Researcher: The target is a glutaredoxin family protein from Vagococcus lutrae: MKIKLYTTDSICPKCKLTKRKLNDMQLNYLEIIATDEDKKLLKEKGFLEFPVIVLNDNWEESWSGYRVDKLNELKE

The starting design is an antibody Fv: VH: EVKLVESGGDLVKPGGSLKLSCAASGFELKNYYMSWVRQTPDKRLEWVATIKRKSGKTYYPDSVKGRFTISRDNAKNTLYLQMSSLKSEDTAMYYCARHLITARRTIYYWGQGTTVTVSS VL: DIELTQSPSSLTVTAGEKVTMSCKSSQSLYSSDKKINLLTWYQQKPGQPPKLLIYWASSRASGVPDRFTGSGSGRDFTLTISSVQAEDLAVYYCQNALSSTLTFGAGTKLELK

Predicted complex (target, then binder):
Amino acid sequence: MKIKLYTTDSICPKCKLTKRKLNDMQLNYLEIIATDEDKKLLKEKGFLEFPVIVLNDNWEESWSGYRVDKLNELKE
Amino acid sequence: EVKLVESGGDLVKPGGSLKLSCAASGFELKNYYMSWVRQTPDKRLEWVATIKRKSGKTYYPDSVKGRFTISRDNAKNTLYLQMSSLKSEDTAMYYCARHLITARRTIYYWGQGTTVTVSS
Amino acid sequence: DIELTQSPSSLTVTAGEKVTMSCKSSQSLYSSDKKINLLTWYQQKPGQPPKLLIYWASSRASGVPDRFTGSGSGRDFTLTISSVQAEDLAVYYCQNALSSTLTFGAGTKLELK
Repeated sequence: MKIKLYTTDSICPKCKLTKRKLNDMQLNYLEIIATDEDKKLLKEKGFLEFPVIVLNDNWEESWSGYRVDKLNELKE
Repeated sequence: EVKLVESGGDLVKPGGSLKLSCAASGFELKNYYMSWVRQTPDKRLEWVATIKRKSGKTYYPDSVKGRFTISRDNAKNTLYLQMSSLKSEDTAMYYCARHLITARRTIYYWGQGTTVTVSS
Repeated sequence: DIELTQSPSSLTVTAGEKVTMSCKSSQSLYSSDKKINLLTWYQQKPGQPPKLLIYWASSRASGVPDRFTGSGSGRDFTLTISSVQAEDLAVYYCQNALSSTLTFGAGTKLELK
């Protein structure tokens, strides 16, 4: 399973919480510090905050913010 | 585009065996929980098998445990259901099913089904 | 196993009417870890496979019209269609998503007249 995590260079408590949870679950992820182009794409898809999580390159199940309920579903 | 196409349904006699296939496209099977769910002639839905995405661990209800085996071939991107010791109550439309990731016991994509009839 | 009882078994309504149908579980479907109710609703139109409507009791799947509302908690769940349309002719099934043994209700058949 591929996990992409869009984050920001700014202070982002929810990004830190999400990374901590993924690390505690021993799940590998690719962190992408969002460029201006990425931020535009994310807004077009309706995401209004960081982090944004994309699974298997599938925007259908993507979410933004810190979602422990969704993160817990990723474990085997 | 996600597609699930079942095949291999047939008329078989009680005690017989049959292997169903589900060709998947638009995604990699190994990244999703996959299930077989059947619909009996009275339109009831019954879960019959699940395979987990990474470990490949399998789960079955007692009604088919020991008789049915779910498996996958990741190279062919194909899911299988091997059925043996078939009974009349196994008569149903069999659906291949892909679960949600973020609600792992909820099914999102269903194939069109393949019909198994177990009759003398 | 978790048993699901759906009622009524069938409904006949006029287009534009509000419809409610019930799914009652033999055990609570509330997950204290996740703080959600693990109940799923499917729609099956004639000649088609089932289609996901609602998961976690109240979350609509992608592309599902907002006239479909899931509600309830614990053991008692309701699917509501606020203004029934011709294309809503289907059987509606609930599913237990709490246990690894997936179980379905017997369905509620919605007919239009």

How does it sit?

Modeller: Every structure and outcome here is a computed prediction, with no binding measured. Binder residues carry H: or L: for the heavy or light chain, numbered sequentially along each, and target residues have no prefix.

CDR-H1 meets the target's M1 and N56, while CDR-H2 gathers around the terminal E76. CDR-H3 runs past E60 and E61, with H:I101 against L55 and H:T102 against W63 and K70. On the target's helix, H:R104 and L:K34 form salt bridges with E73, and L:W56 rests against nearby D69.

Researcher: What do H:N31H and H:Y33A do together in CDR-H1?

Modeller: The score stays about level, so the start remains the working design. Histidine keeps the hydrogen bond to the M1 backbone and the contact with N56, and adds packing against M1. Alanine gives up the tyrosine's faint contact with K75 and E76. Elsewhere, H:E28 pairs with K2, but H:R53 loses its hydrogen bond to the E73 backbone.

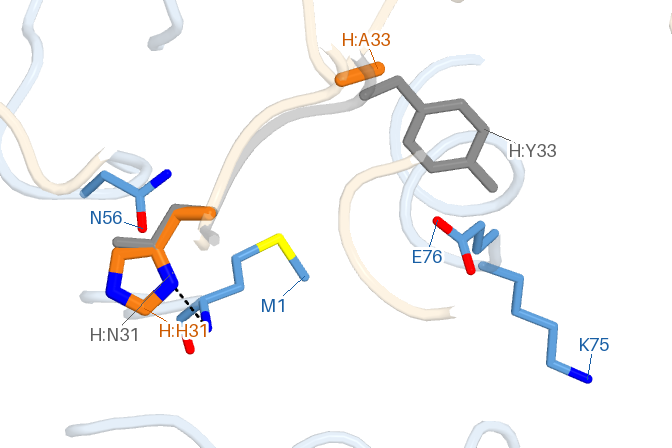
H:N31H and H:Y33A near M1, N56, K75 and E76, with old side chains gray, new ones orange and target residues blue. Each close-up shows one of several predicted models, with close polar atoms joined by dashes; only those that persist from model to model count as bonds in the text.

Researcher: And H:K54S, in CDR-H2?

Modeller: That brings a large predicted gain and becomes the working design. Serine, like lysine, lies against E76 and hydrogen-bonds to it through its own backbone. H:Y32 gains a hydrogen bond to N58 and H:R53 settles against E76, while H:Y108 leaves E60. The local contacts don't explain so large an effect, though a small side chain may help the loop fit around the target's end.

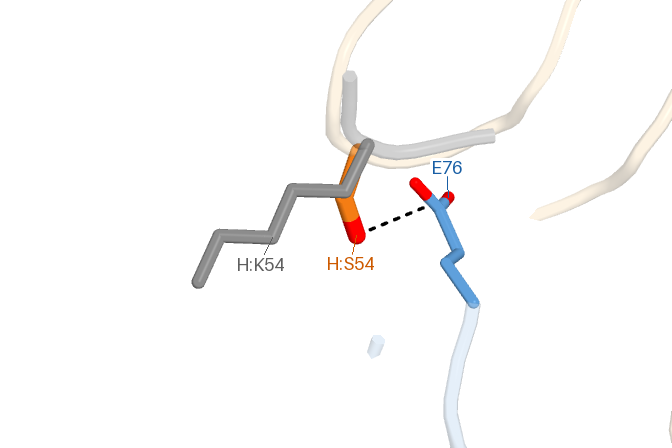
H:K54S beside the target's E76.

Researcher: What about H:Y33R with H:R104N?

Modeller: This mutant is inferior by the score and is set aside. H:R33 forms a salt bridge with E76, where tyrosine only packed. H:N104 hydrogen-bonds to E73 but lacks the arginine's salt bridge, and H:S55 loses its hydrogen bonds to E76. The new charge pair may not repay those losses, although the two edits can't be separated.

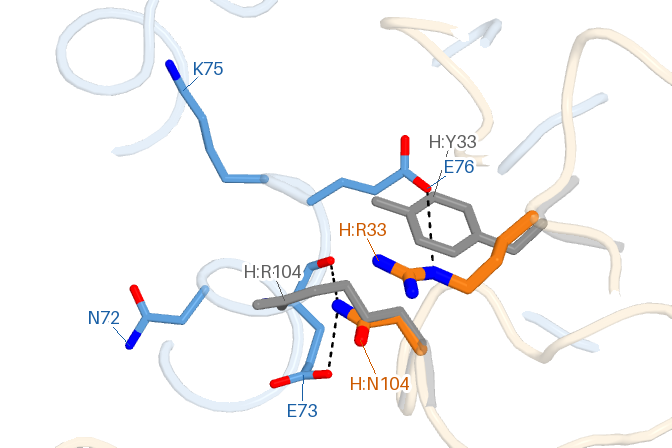
H:R104N and H:Y33R with N72, E73, K75 and E76.

Researcher: How do H:T102L and H:Y108R fare in CDR-H3?

Modeller: They give a predicted gain, and both enter the working design. Leucine gives up threonine's side-chain hydrogen bond to E61 but keeps the backbone one, and now packs against L55 and E61 as well as W63 and K70. H:R108 forms a salt bridge with E60, which the tyrosine only grazed, while H:R98 loses its own. Filling a hydrophobic patch and pairing with an acid are both plausible reasons, but neither is isolated.

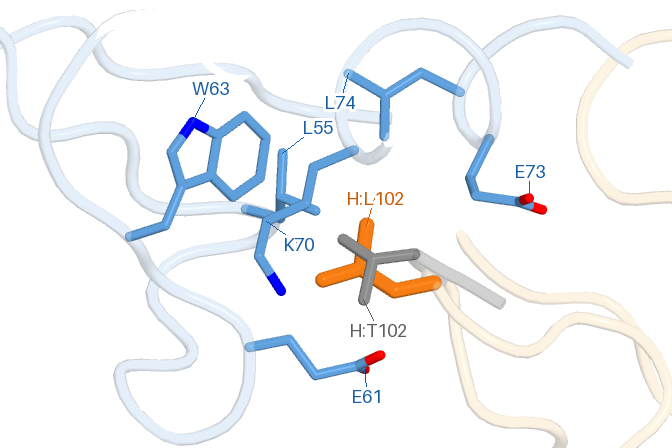
H:T102L among L55, E61, W63, K70, E73 and L74.

Researcher: Does L:S31N in CDR-L1 matter?

Modeller: It makes no real difference to the score and isn't kept. Neither serine nor asparagine holds a contact with the target, though H:I101 picks up one with N56.

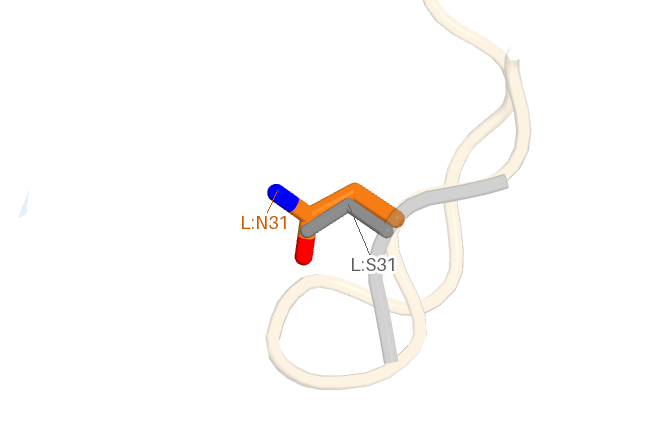
L:S31N, with no target residue close enough to draw.

Researcher: Suppose CDR-H2 takes H:K52E and H:S54R.

Modeller: The result is a predicted loss, so the working design stands. H:K52 lay against E76, and glutamate puts a negative charge beside that acid, which probably repels it. H:R54 keeps the backbone hydrogen bond to E76, but restoring a long basic side chain there may also cost something.

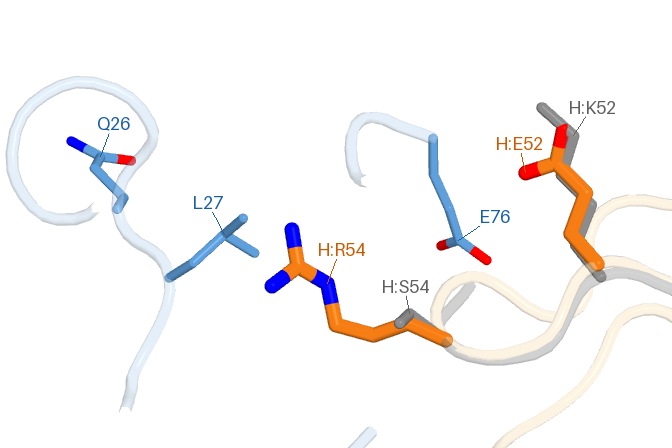
H:S54R and H:K52E with Q26, L27 and E76.

Researcher: What happens with H:S54N, H:I101V, H:L102T and H:R108H?

Modeller: The mutant is far inferior by the score and is dropped. H:N54 and H:V101 preserve their predecessors' contacts. H:T102 regains its side-chain hydrogen bond to E61 but no longer reaches L55, and H:H108 only brushes E60, without a salt bridge. Undoing the leucine packing and the charge pair is a likely cause, though any of the four could contribute.

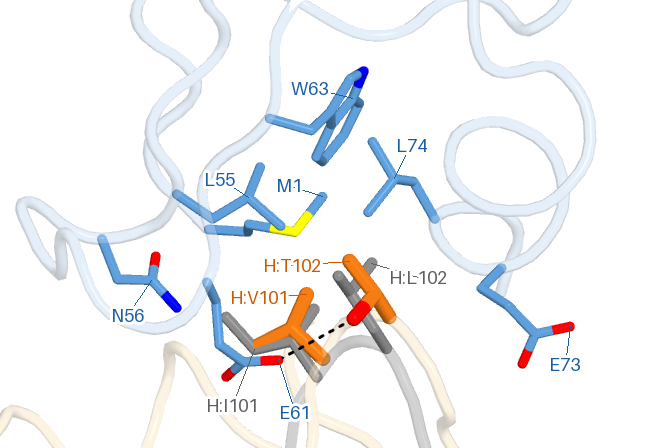
H:L102T and H:I101V amid M1, L55, E61 and W63.

Researcher: And two tyrosines, H:K52Y and H:S54Y?

Modeller: They produce a large predicted loss and aren't adopted. H:Y52 hardly reaches E76, and H:Y54 trades its backbone hydrogen bond to E76 for packing and a hydrogen bond at M1. Meanwhile H:N31 loses its bond to the M1 backbone, and H:R53 its bond to the L74 backbone. The rings seem to disturb how the loops hold the target's two ends.

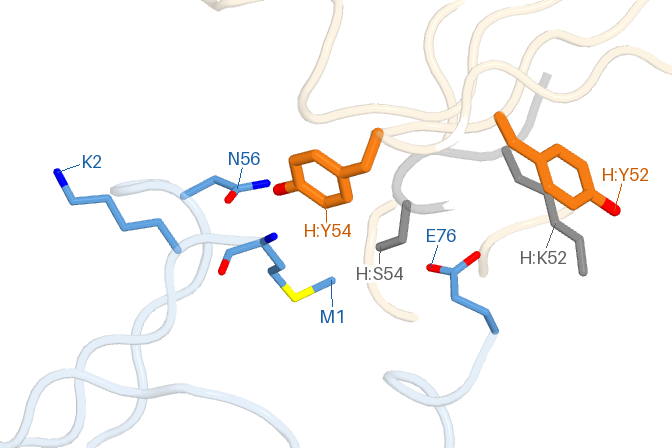
H:S54Y and H:K52Y near M1, K2, N56 and E76.

Researcher: What does L:K34R do in CDR-L1?

Modeller: By the score it is inferior, and lysine stays. Arginine still makes the salt bridge with E73 but loses the lysine's packing against it. That suggests the fit of the side chain matters here as well as its charge.

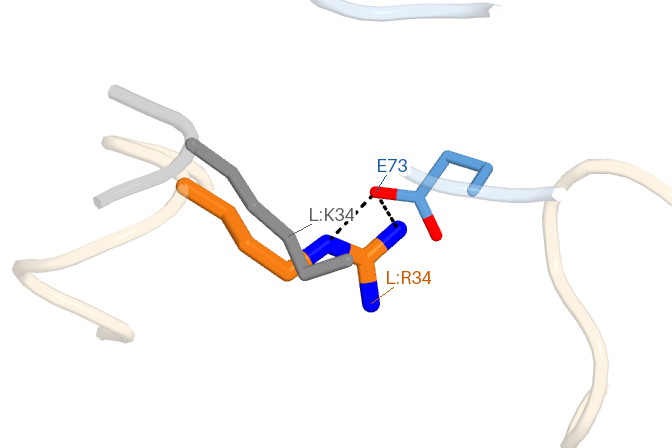
L:K34R beside the target's E73.

Researcher: How about L:A97S in CDR-L3?

Modeller: The prediction is essentially unchanged, so alanine remains. Neither residue engages the target, and the added hydroxyl finds no partner there.

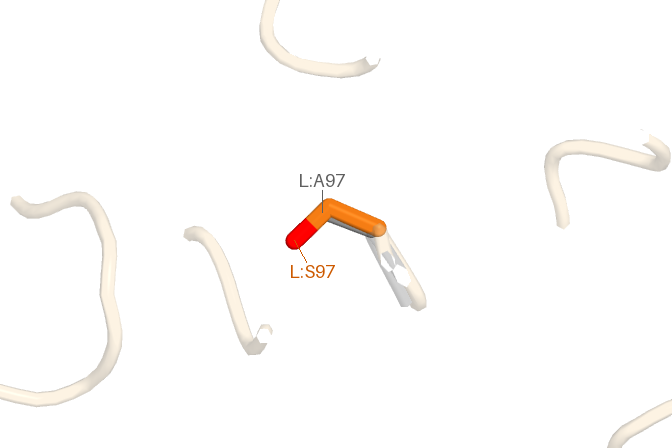
L:A97S, with no target residue within drawing range.

Researcher: And L:S100V in the same loop?

Modeller: It roughly ties with the working design, which is retained. Valine is more hydrophobic than serine, but this position makes no lasting target contact with either.

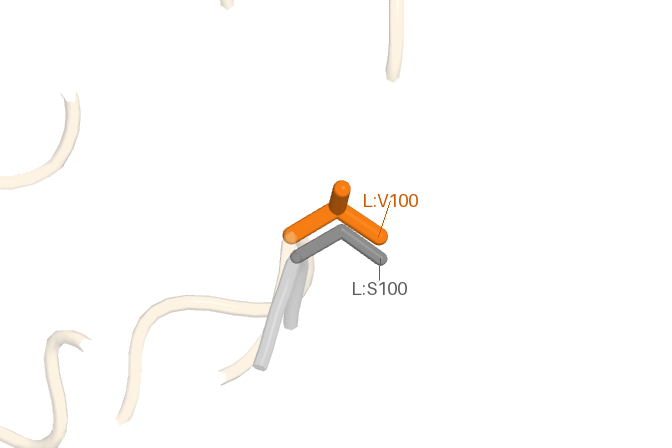
L:S100V, with no target residue near enough to show.

Researcher: What comes of H:K52F, H:L100H, H:L102T and H:R108Y?

Modeller: A large predicted loss, and none is carried forward. H:F52 still lies against E76, and H:H100 adds a hydrogen bond to E61. However, H:T102 loses both L55 and E61, including the backbone hydrogen bond, and H:Y108 touches E60 and E61 without a salt bridge. Both mutants that remove H:L102 and H:R108 do badly, which points to that pair without telling them apart.

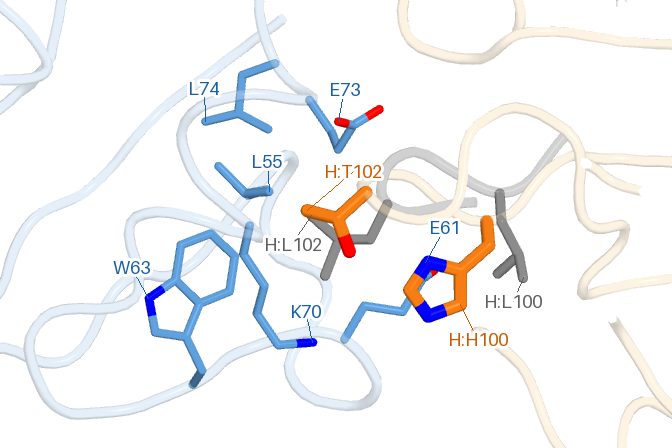
H:L102T and H:L100H with L55, E61, W63 and K70.

Researcher: Take H:Y32R, H:S54T, H:I101T and L:K34V together.

Modeller: That mutant is far inferior by the score and is discarded. It can't be placed reliably on the target, so only the old contacts are informative. H:Y32 lay against N56, H:S54 bonded to E76, H:I101 packed against L55 and E61, and L:K34 paired with E73. Making H:I101 polar and removing the lysine's charge could both hurt, but neither can be singled out.

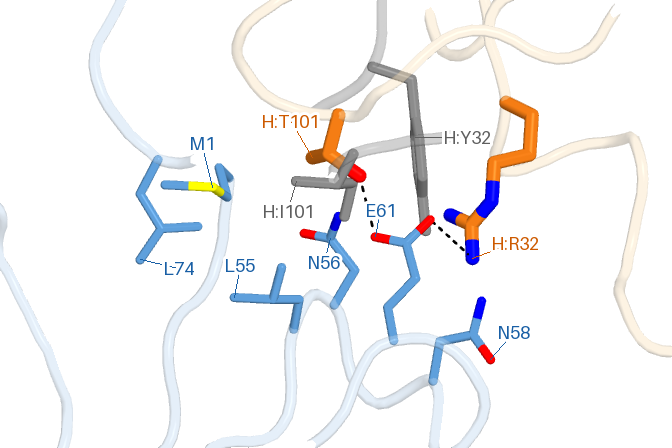
H:I101T and H:Y32R near L55, N56, N58 and E61.

Researcher: What about H:H99Q and H:L100M, with L:W56R and L:S59T in CDR-L2?

Modeller: This combination is superior by the score, and all four join the working design. L:W56 had no stable target contact by this stage, whereas L:R56 forms a salt bridge with E73. H:M100 lies against E61 as leucine did, and neither H:99 nor L:59 engages the target before or after. Elsewhere, H:I101 reaches M1 and H:Y109 hydrogen-bonds to E60, while H:R108 packs less against E60. The new salt bridge is the most visible explanation, though it isn't tested alone.

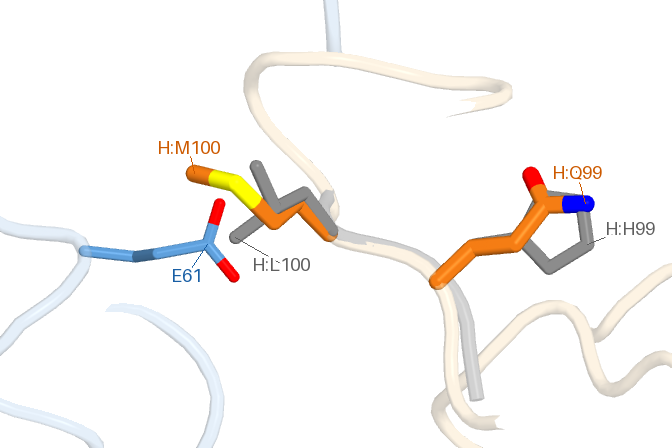
H:L100M and H:H99Q near the target's E61.

Researcher: How does the design respond to H:S55D, H:R98N, H:L102F and H:R104E?

Modeller: With a large predicted loss, so it stays as it was. No dependable bound arrangement emerges. H:S55 had a backbone hydrogen bond to E76, H:R98 grazed N58, and H:R104 brushed K75 and E76. The edits remove two positive charges and add two negative ones facing an acidic surface, which probably disfavors binding. Phenylalanine may also be too bulky for the leucine's place between L55 and W63.

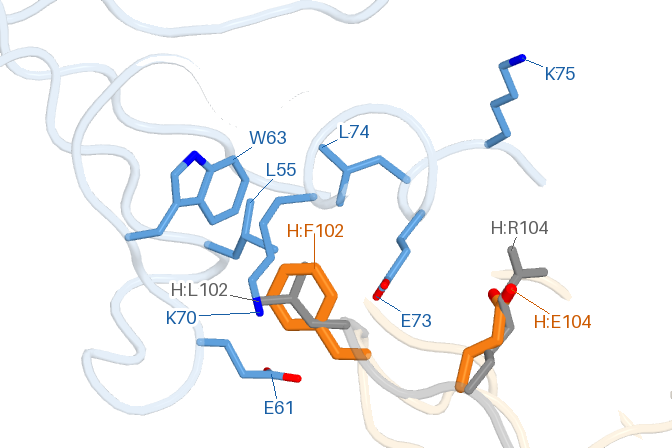
H:L102F and H:R104E with L55, W63, E73 and K75.

Researcher: And H:L102D alone?

Modeller: It is far inferior by the score, and leucine is kept. The prediction no longer settles on a binding position. Leucine packed against L55, E61, W63 and K70, whereas aspartate would bring a short, charged group into that partly hydrophobic patch, near the acidic E61. This single edit shows the position is sensitive, probably to both lost packing and charge.

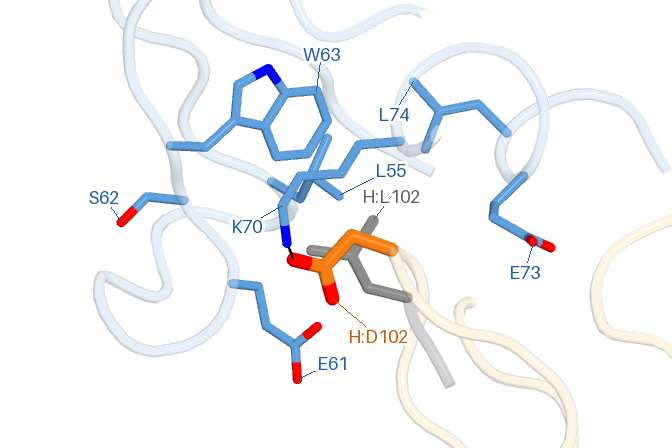
H:L102D surrounded by L55, E61, W63, K70 and E73.

Researcher: What follows from H:R53H, H:S54E, H:Y109F and L:K34N?

Modeller: Another large predicted loss, with the placement too uncertain to read new contacts, so the working design holds. H:R53 packed against M1 and bonded to E76 and the L74 backbone. Phenylalanine lacks the hydroxyl that H:Y109 offered E60, asparagine can't replace the L:K34 salt bridge, and H:E54 would put an acid near E76. Any of these could be responsible.

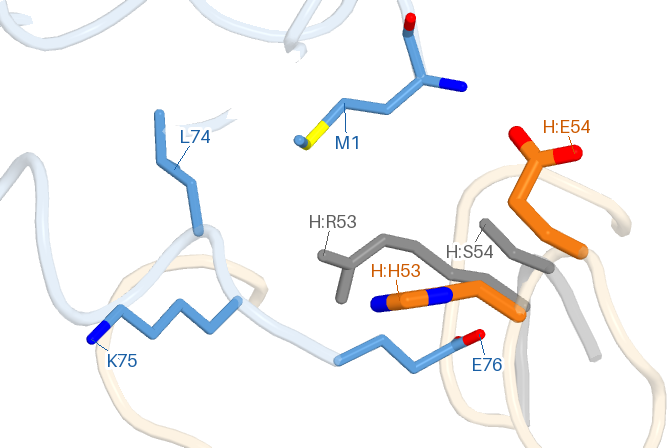
H:R53H and H:S54E, overlaid on the earlier design's pose, near M1, L74, K75 and E76.

Researcher: What does H:K52N do by itself?

Modeller: The score barely moves, and lysine is retained. Asparagine lies against E76 as lysine did. H:S54 gains a hydrogen bond to E76, while H:S55 loses its backbone one. A positive charge therefore seems unnecessary at H:52.

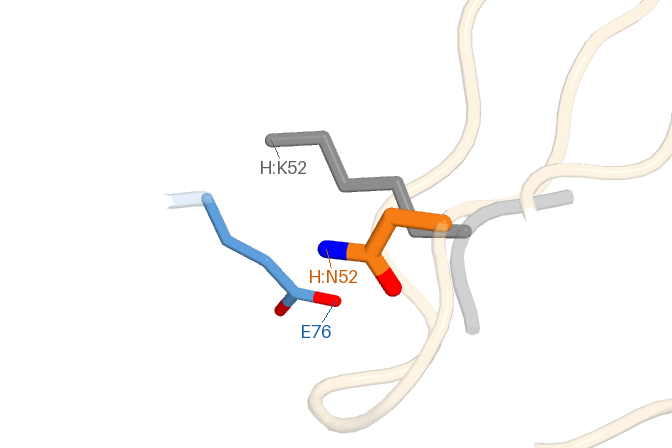
H:K52N next to the target's E76.

Researcher: Which design is best overall?

Modeller: The one carrying H:K54S, H:H99Q, H:L100M, H:T102L, H:Y108R, L:W56R and L:S59T. It shows a large predicted gain over the start, with a confidently modelled interface.

Its sequence is: VH: EVKLVESGGDLVKPGGSLKLSCAASGFELKNYYMSWVRQTPDKRLEWVATIKRSSGKTYYPDSVKGRFTISRDNAKNTLYLQMSSLKSEDTAMYYCARQMILARRTIRYWGQGTTVTVSS VL: DIELTQSPSSLTVTAGEKVTMSCKSSQSLYSSDKKINLLTWYQQKPGQPPKLLIYRASTRASGVPDRFTGSGSGRDFTLTISSVQAEDLAVYYCQNALSSTLTFGAGTKLELK

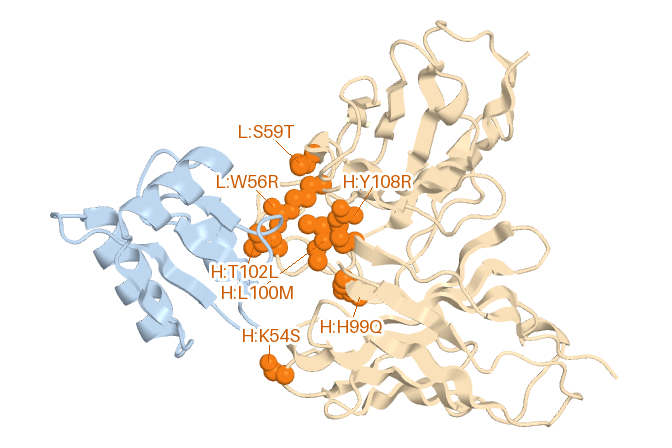
The final complex, with the target pale blue, the binder pale orange and side chains that differ from the start as orange spheres.

Researcher: What does this target want from a binder?

Modeller: The predictions favor a hydrophobic center with basic residues around it. H:I101 and H:L102 cover L55 and hydrogen-bond to E61 through their backbones, with the leucine also reaching W63 and K70. H:R108 and H:Y109 meet E60, while L:K34 and L:R56 pair with E73. Lysine is preferred to arginine at L:34, whereas the support for H:R108 and L:R56 comes only from combined edits.

At the target's ends, the favored arrangement has H:N31 and H:R53 against M1 and the CDR-H2 backbone holding E76, with a small serine at H:54 and either lysine or asparagine at H:52. The edits tried at L:31, L:97 and L:100, away from the target, change little.

The predictions argue most directly against aspartate at H:102. Less directly, they discourage acids near E76, paired aromatic rings at H:52 and H:54, and giving up the leucine packing along with the E60 salt bridge.